# Substitutions in an antibody Fv against a Halobacteriales oxidase-domain protein

How can an antibody complement a surface where arginines and lysines lie among aromatic rings and prolines? Charged groups need partners to replace the water they lose, while nonpolar faces need a close fit. The target here is a pyridoxamine 5'-phosphate oxidase N-terminal domain-containing protein from Halobacteriales. All structures and binding effects are computed, and none has been tested by experiment.

Target sequence: MMGHYTTRADYTYASGGLLLNLSHWDGPAKASREFGPRPKFDAFVGERMASIPEDDRDLFEKKTFAHVATMLPNGMPHVTPVWIGYDADENRLLVNTERHRRKAKNVENDPRVGVSMTDPDDPYRALSVVGEVDEITTEGAREHIDELARRYTGDDYAPEIQSERVLLKIRPDRVF

Starting design: VH: EVTLKESGPALVKPTQTLTLTCTFSGFSDLGEGVAFGWIRQPPGKALEWLANINVVNIKEYNPSLKNRLTISKDTSKNQVVLTMTNMDPVDTATYYCARSHGGPFDVWGQGTMVTVSS VL: DIQMTQSPSSLSASVGDRVTITCLASEDNGGELAWYQQKPGKAPKLLIYADDILQSGVPSRFSGSGSGTDYTLTISSLQPEDFATYYCQQDFVPPTTFGGGTKVEIK

Co-folded model of the target and the binder:
């Protein structure tokens, strides 16, 4: 059976109807149809926005390290540990980095990301997210990295900032 | 102030195991993008990377030496430790500890000279 | 592994000269290229990271450029304190690798 995946361009259902995509279930799982002039909207079937479960929100309040996977220009995955935030009002995972860092460059080219984290107090408790970066902004980025630094280290962010701090805002399409 | 300082023996006999300690201060090893590396330099020769350890203790080793190297980090002591087994006179070098912050090594220790001889 | 070939291995120059050092990668390293300066008896010092970004406190006469596999460090007007050995480093994929060094000497 084919794997599970999400993309704007690479995955389509048969017309109309949606082939009743099995992606609504944990089971194994798996065509936007074009008509005349193509509409400008995101017409991809299977696009999902998932909330972070309430029972998992504490992972964003303690010293949880997440691993974020981004796509290198050659198509290979690139995975690094990050400090992780969550904006409950917008339902976005927040990764704070600098513009020159590989993960920032990767998502400017290809917004698809995977995020995985385990509870630092229980290695068998995990949260995984598949989604896309839908906003890269400097707005509030300095304040956010200071907030993360206080959570993880006890003090405001001390290392020298080498290029612009940016927030990568990740829309969770699927949560595991 | 950010500092790194290497410590360990100045003289090691062939076949012995070298243990080097890097003591760091002025920053958190849990910081975003923080990693540590060990680099050595034989007298008059080029820099050679040995090993790295990142914020979640993922380790990388120079493939030509990986059977001989172990890196570890102890946050409670502010220490990074390198162990290198089966030392040989060709391993005589200055050994540096360095910090990476999101890329290359932006802070270096002053280095410690290790001589391997009978 | 990405191999870094640095050239020349040494050069002689006078104060005021424009100096160019090259670093060739065996594979495209996506601009993840750093330059270090090392003076005798001292630890290396980071000059440039991410190909062309100057580390804080480094004089503007130093500049980096390049793309893909070909990278260059330029010193626009060599000063007495710039006589040193220079190393490039790729940090794109593990294992990180250094070039063989370029020694810049007084002519």
């Amino acid at each position: 059976m084919m794997g599970h995946y999400t993309t704007r361009a690479d995955y389509t259902y048969a017309s109309g109807g949606l082939l009743l995509n099995l992606s609504h279930w944990d089971g194994p799982a798996k065509a936007s149809r074009e008509f005349g002039p193509r509409p400008k909207f995101d017409a991809f079937v299977g696009e999902r926005m998932a909330s972070i479960p309430e029972d998992d929100r504490d992972l964003f309040e303690k010293k949880t390290f997440a691993h974020v996977a981004t796509m290198l220009p050659n198509g290979m995955p690139h995975v690094t540990p990050v400090w992780i935030g969550y904006d409950a009002d917008e339902n976005r995972l927040l990764v704070n980095t600098e513009r020159h860092r590989r993960k920032a460059k990767n998502v400017e080219n290809d917004p698809r990301v995977g995020v995985s984290m385990t509870d630092p107090d229980d290695p068998y408790r995990a949260l995984s997210v598949v989604g896309e970066v839908d906003e890269i902004t400097t707005e509030g980025a300095r304040e956010h990295i200071d907030e993360l630094a206080r959570r993880y280290t006890g003090d405001d962010y001390a290392p020298e900032i080498q290029s612009e701090r940016v927030l990568l805002k990740i829309r969770p399409d699927r949560v595991f | 102030e950010v500092t790194l300082k290497e410590s360990g023996p100045a003289l090691v006999k062939p076949t012995q195991t070298l243990t080097l300690t890097c003591t760091f201060s002025g920053f958190s090893d849990l910081g975003e993008g923080v990693a540590f590396g060990w680099i050595r330099q034989p007298p008059g020769k080029a820099l050679e990377w040995l090993a790295n350890i990142n914020v979640v203790n993922i380790k990388e080793y120079n493939p030509s030496l990986k059977n001989r190297l172990t890196i570890s980090k102890d946050t409670s002591k502010n220490q990074v430790v390198l162990t290198m087994t089966n030392m040989d006179p060709v391993d005589t070098a200055t050994y540096y500890c360095a910090r990476s912050h999101g890329g290359p090594f932006d802070v270096w220790g002053q280095g410690t000279m290790v001589t391997v001889s009978s | 592994d990405i191999q870094m070939t640095q050239s020349p291995s040494s050069l002689s120059a006078s104060v005021g000269d424009r100096v160019t050092i090259t670093c060739l990668a065996s594979e495209d390293n996506g601009g993840e290229l750093a330059w270090y300066q090392q003076k005798p008896g001292k630890a290396p010092k980071l000059l440039i990271y991410a190909d062309d970004i100057l580390q804080s406190g480094v004089p503007s006469r130093f500049s980096g450029s390049g793309s893909g596999t070909d990278y260059t460090l330029t010193i626009s007007s060599l000063q007495p304190e710039d006589f040193a050995t220079y190393y490039c480093q790729q940090d794109f994929v593990p294992p990180t690798t250094f070039g063989g060094g370029t020694k810049v000497e007084i002519k």

Numbering is sequential along each chain. Binder residues carry a VH or VL prefix, and unprefixed residues belong to the target. Each trial is compared with the working design, the best so far.

## Trial 1: VH N54M and VH V56W

VH N54M and VH V56W, both in CDR-H2, are predicted to diminish binding greatly. Originally VH N54 grazes P81, and VH V56 rests against F65 and P81. The variant has no reliable modeled placement. Tryptophan may crowd this patch, but the pair's effects cannot be separated.

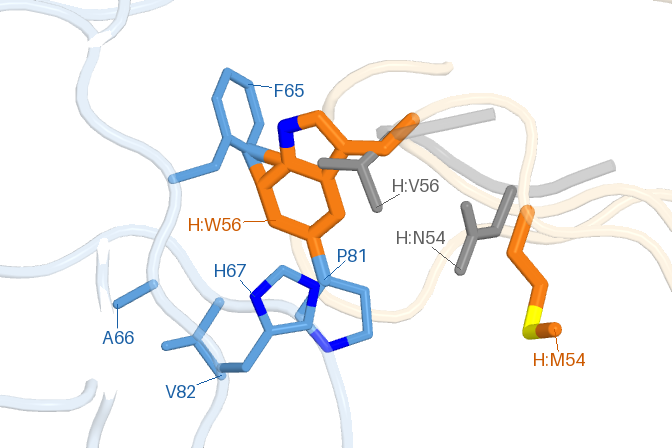
VH N54M and VH V56W near F65 and P81, with old side chains gray, new ones orange and target residues blue. Throughout, dashed lines are the polar contacts of just the one model drawn; only those that persist from model to model count as bonds in the text.

## Trial 2: VH H101N

With VH H101N in CDR-H3, the Fv is predicted to bind far more weakly. The histidine hydrogen-bonds to Y157 and lies against P159, whereas the variant cannot be positioned with confidence. Asparagine probably lacks the reach and ring surface to serve both roles.

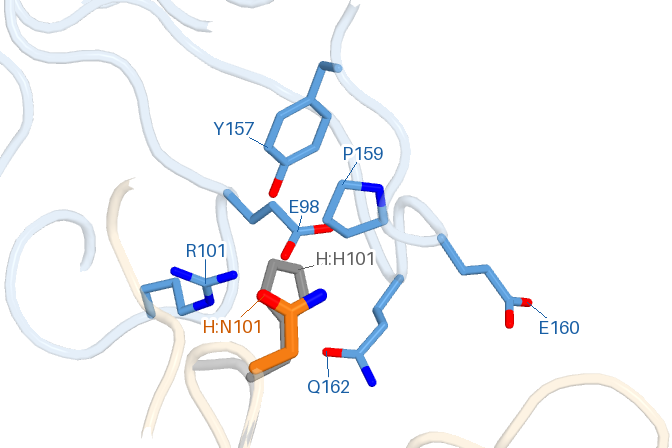
VH H101N near Y157 and P159, with the variant overlaid on the earlier design's pose.

## Trial 3: VL G30D and VL F92L

Combining VL G30D in CDR-L1 with VL F92L in CDR-L3 is predicted to boost binding. VL D30 keeps glycine's backbone hydrogen bond to the helical residue R102 and adds a salt bridge to it. VL L92 only brushes L72 and R102, where phenylalanine packed against L72. The Fv shifts, and VH E32 gains a hydrogen bond to Y157. The new charge pair is a plausible cause, though it is not tested alone. Both substitutions enter the working design.

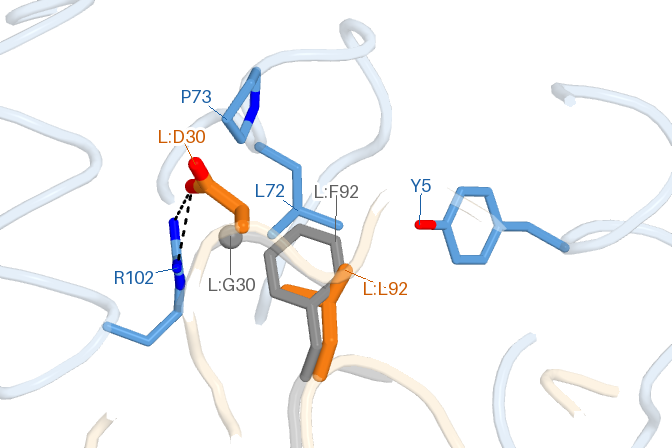
VL G30D and VL F92L near L72, P73 and R102, with the old binder overlaid on the new pose.

## Trial 4: VL E32W

VL E32W in CDR-L1 is predicted to diminish binding sharply. Glutamate lies along R102 and forms salt bridges with R102 and K105. No dependable complex emerges with tryptophan, which adds bulk and cannot balance those charges.

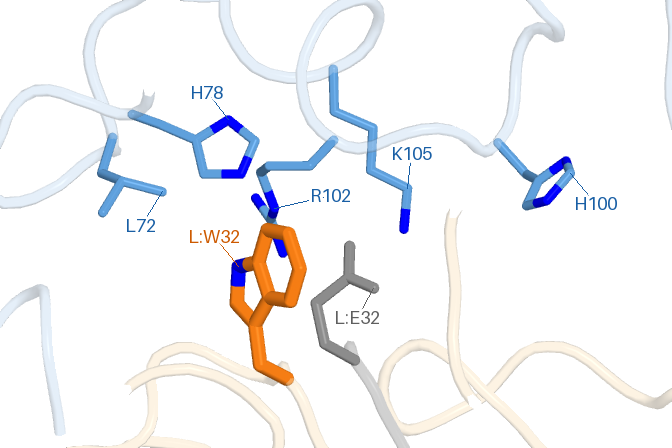
VL E32W beside R102 and K105.

## Trial 5: VL E32Y

At the same position, the VL E32Y variant is predicted to bind much more weakly. Tyrosine still contacts R102 and hydrogen-bonds to its backbone and side chain, but the salt bridges disappear. The Fv also moves, breaking the bond from VH E32 to Y157. Neutral hydrogen bonds appear to be a poor replacement for charge here.

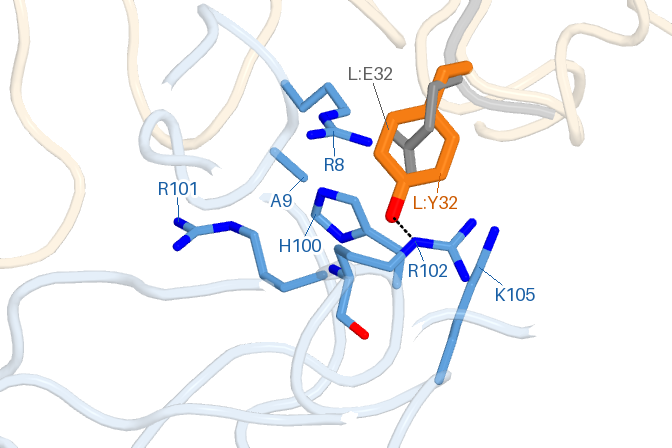
VL E32Y with H100, R102 and K105.

## Trial 6: VH E32T and VH H101Q

Together, VH E32T in CDR-H1 and VH H101Q in CDR-H3 are predicted to diminish binding severely. VH E32 normally leans on W83, pairs with R101 and R165, and hydrogen-bonds to Y157, while VH H101 engages Y157 and P159. The new contacts are uncertain. Losing either the carboxylate or the ring could contribute.

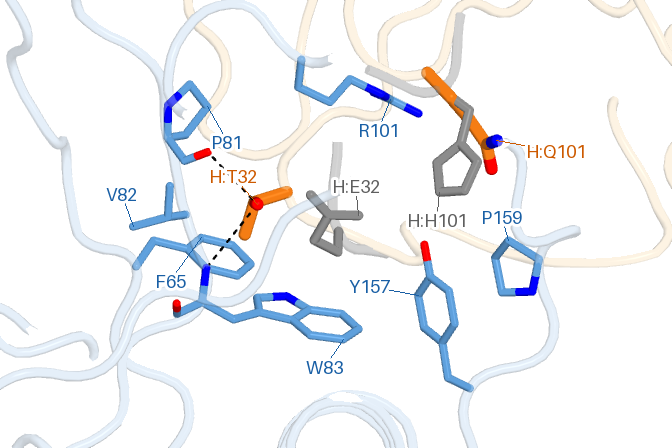
VH E32T and VH H101Q among W83, R101, Y157 and P159.

## Trial 7: VL D30K and VL V93Y

An Fv carrying VL D30K and VL V93Y is predicted to bind far more weakly. Lysine replaces the acidic partner of R102, while VL V93 in CDR-L3 has no lasting contact to lose. Repulsion is a reasonable inference, but the variant's orientation is unresolved and tyrosine may also matter.

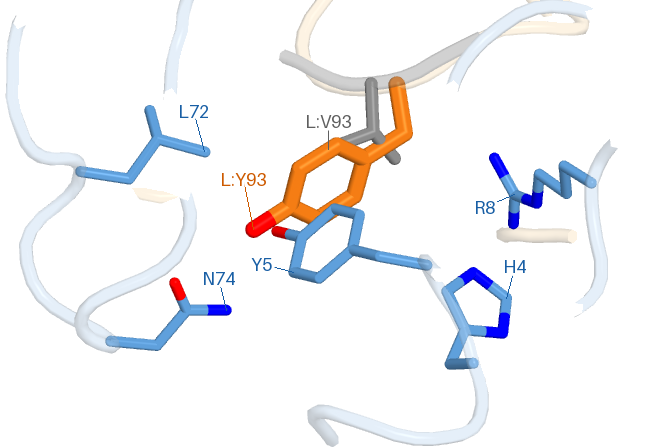
VL V93Y near Y5, L72 and N74, with the variant superposed on the earlier design's pose.

## Trial 8: VH L30W and VL Q55D

VH L30W in CDR-H1 and VL Q55D in CDR-L2 are predicted to diminish binding. Leucine's backbone hydrogen bond to W83 gives way to a glancing tryptophan contact with F65. VL position 55 skims Q162 either way. As the Fv shifts, VH E32 trades its R165 salt bridge and Y157 hydrogen bond for a K103 salt bridge and contact with V82, and VH S28 leaves T153. The larger ring may displace CDR-H1, though its effect is not isolated.

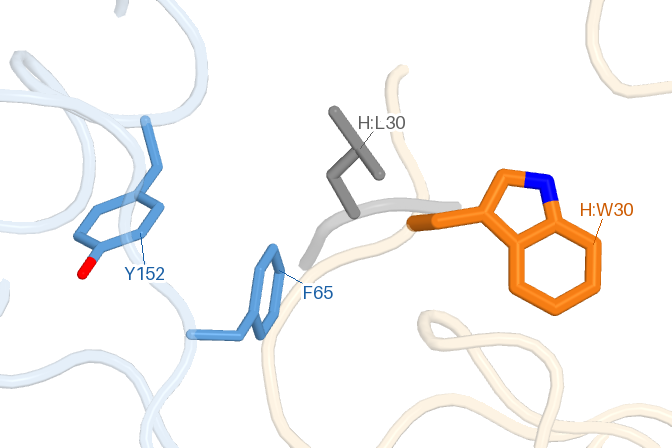
VH L30W with F65 and Y152.

## Trial 9: VH E32P

The VH E32P variant is predicted to bind more weakly. Proline nestles against F65, P81, V82 and W83 but gives up glutamate's polar links to R101, R165 and Y157. In the shifted complex VL D30 reaches P73, while VH S28 loses T153, VH V55 loses P81, and VH L30 loses its bond to W83. The added nonpolar contact seems insufficient compensation.

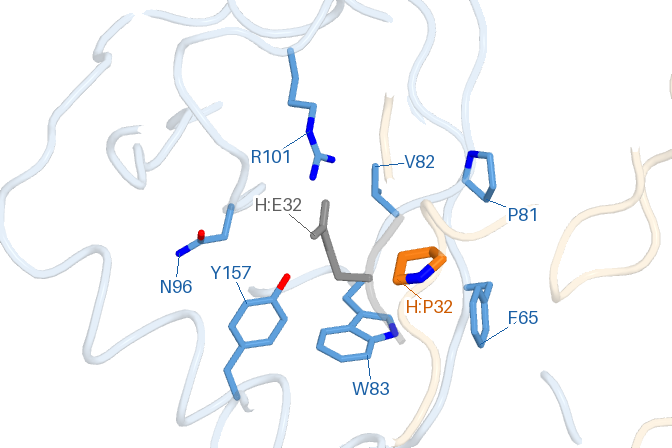
VH E32P among F65, P81, V82 and W83.

## Trial 10: VL E27Y

VL E27Y in CDR-L1 is predicted to diminish binding greatly. Glutamate has no persistent partner, whereas tyrosine hydrogen-bonds to N74 as the Fv repositions. These contacts do not explain the loss.

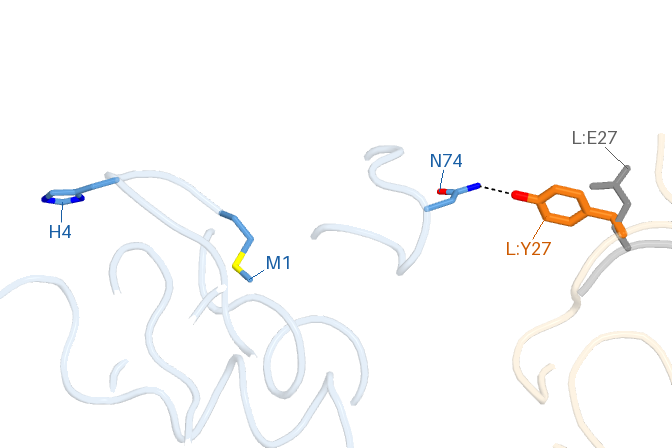
VL E27Y near M1, H4 and N74.

## Trial 11: VL D30W and VL E32Q

With VL D30W and VL E32Q, the Fv is predicted to bind much more weakly. The pair removes the CDR-L1 carboxylates facing R102 and K105, and no convincing arrangement results. Glutamine preserves glutamate's shape, so lost charge, tryptophan's bulk or both may be responsible.

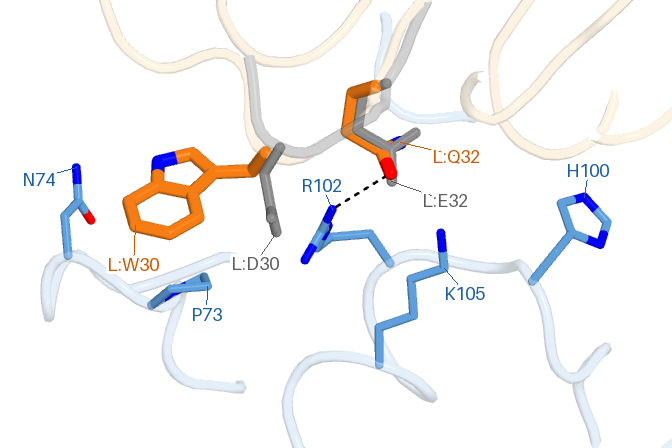
VL D30W and VL E32Q beside P73, R102 and K105.

## Trial 12: VL E32K and VL P94W

Pairing VL E32K with VL P94W in CDR-L3 is predicted to diminish binding drastically. Lysine would face R102 and K105, the glutamate's partners, and probably repel them. VL P94 makes no sustained contact but may shape its loop. The variant's geometry is too uncertain to confirm either idea.

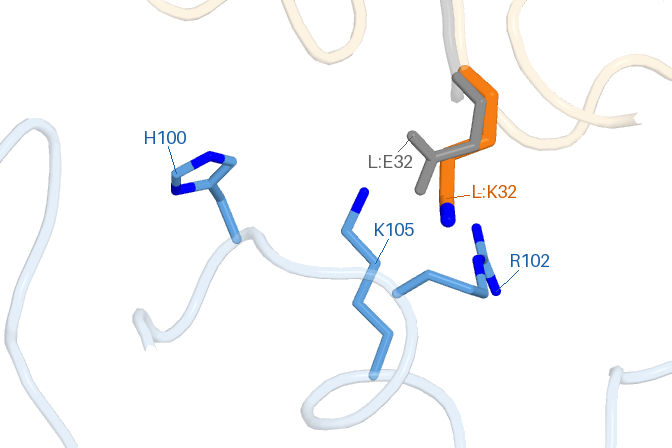
VL E32K near R102 and K105, with the variant overlaid on the earlier design's pose.

## Trial 13: VH I58D

VH I58D in CDR-H2 is predicted to boost binding greatly. Isoleucine rests against the strand residue H67, whereas aspartate hydrogen-bonds to it, with a shift of the Fv. A polar partner probably suits the imidazole better, and added negative charge may complement this basic site. The working design takes on VH D58.

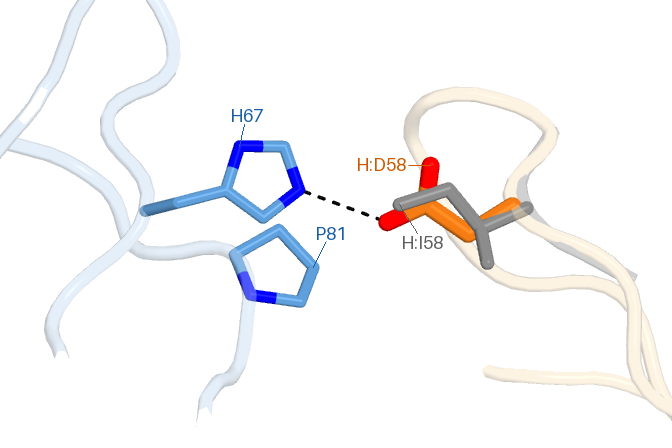
VH I58D with H67 and P81.

## Trial 14: VH G33D

With VH G33D in CDR-H1, the Fv is predicted to bind more tightly. Glycine scarcely reaches R101, but aspartate forms salt bridges with R101 and K103. The complex adjusts, bringing VL D30 against P73 and VL L92 against R102, while VH L30 loses its backbone bond to W83. The gains apparently outweigh that loss, and VH D33 is carried forward.

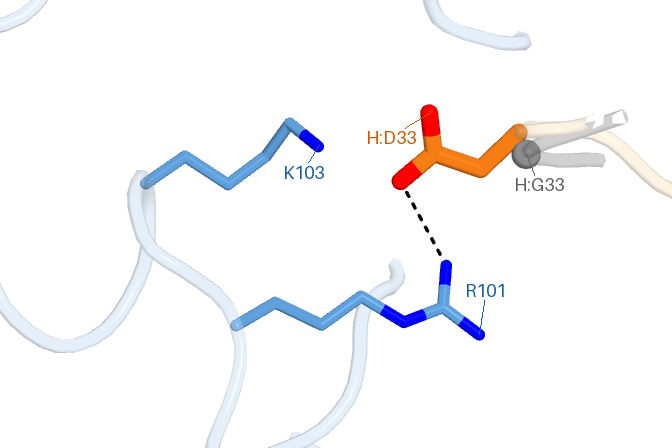
VH G33D beside R101 and K103.

## Trial 15: VH G31I and VL P94F

VH G31I in CDR-H1 and VL P94F in CDR-L3 are predicted to diminish binding sharply. VH G31 lightly touches W83 and P159, VL P94 has no regular partner, and the variant finds no trustworthy fit. Glycine and proline often set loop shape, so either replacement could distort the backbone.

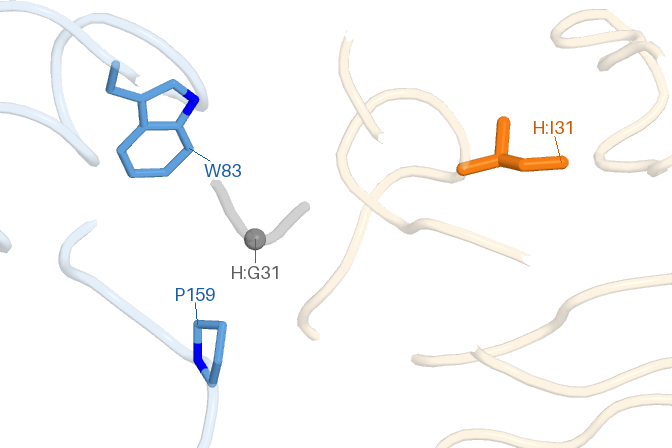
VH G31I near W83 and P159, with the variant superposed on the earlier design's pose.

## Trial 16: VL Y49H

The framework substitution VL Y49H is predicted to leave binding essentially unchanged. Either ring lies against the target's H100, and histidine adds a hydrogen bond to Q162, which may merely replace one to water. The working design keeps tyrosine.

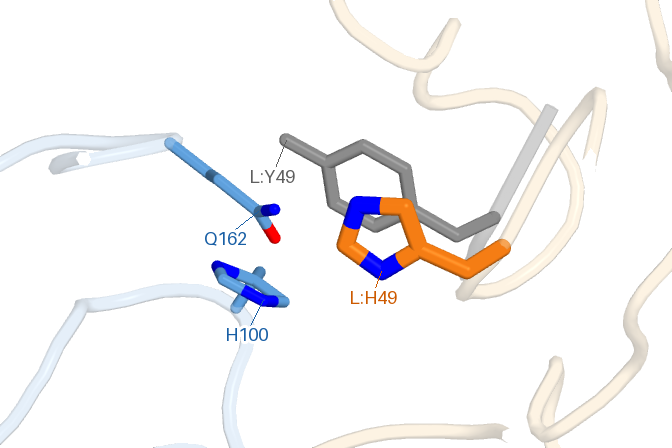
VL Y49H with the target's H100 and Q162.

## The final design and what the target favors

The best design comes from trial 14 and combines VL G30D, VL F92L, VH I58D and VH G33D. Its interface is modeled with confidence, and it is predicted to bind far more tightly than the starting Fv.

Final design: VH: EVTLKESGPALVKPTQTLTLTCTFSGFSDLGEDVAFGWIRQPPGKALEWLANINVVNDKEYNPSLKNRLTISKDTSKNQVVLTMTNMDPVDTATYYCARSHGGPFDVWGQGTMVTVSS VL: DIQMTQSPSSLSASVGDRVTITCLASEDNDGELAWYQQKPGKAPKLLIYADDILQSGVPSRFSGSGSGTDYTLTISSLQPEDFATYYCQQDLVPPTTFGGGTKVEIK

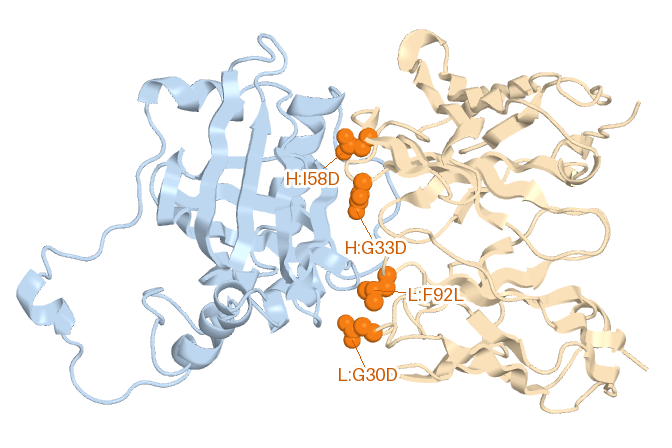
The whole final complex, with the target pale blue, the binder pale orange and side chains that differ from the start as orange spheres.

The predictions favor carboxylates facing the target's basic residues: VL D30 at R102, VL E32 at R102 and K105, VH E32 at R101 and R165, and VH D33 at R101 and K103. They also favor aspartate at VH position 58 as a hydrogen-bond partner for H67, and histidine at VH position 101 against Y157 and P159.

Packing completes the modeled interface. VH V55 and VH V56 cover F65 and P81, VL Y49 and VL I53 meet H100, and VH F27 and VH L30 rest on A158 and T153, respectively. Histidine serves about as well as tyrosine at VL position 49.

The predictions argue against neutralizing or reversing the interface acids, even in exchange for new hydrogen bonds or nonpolar contact. They also discourage adding large aromatics to the loops: every such variant is predicted to bind more weakly, although each also loses an acid or carries a second substitution.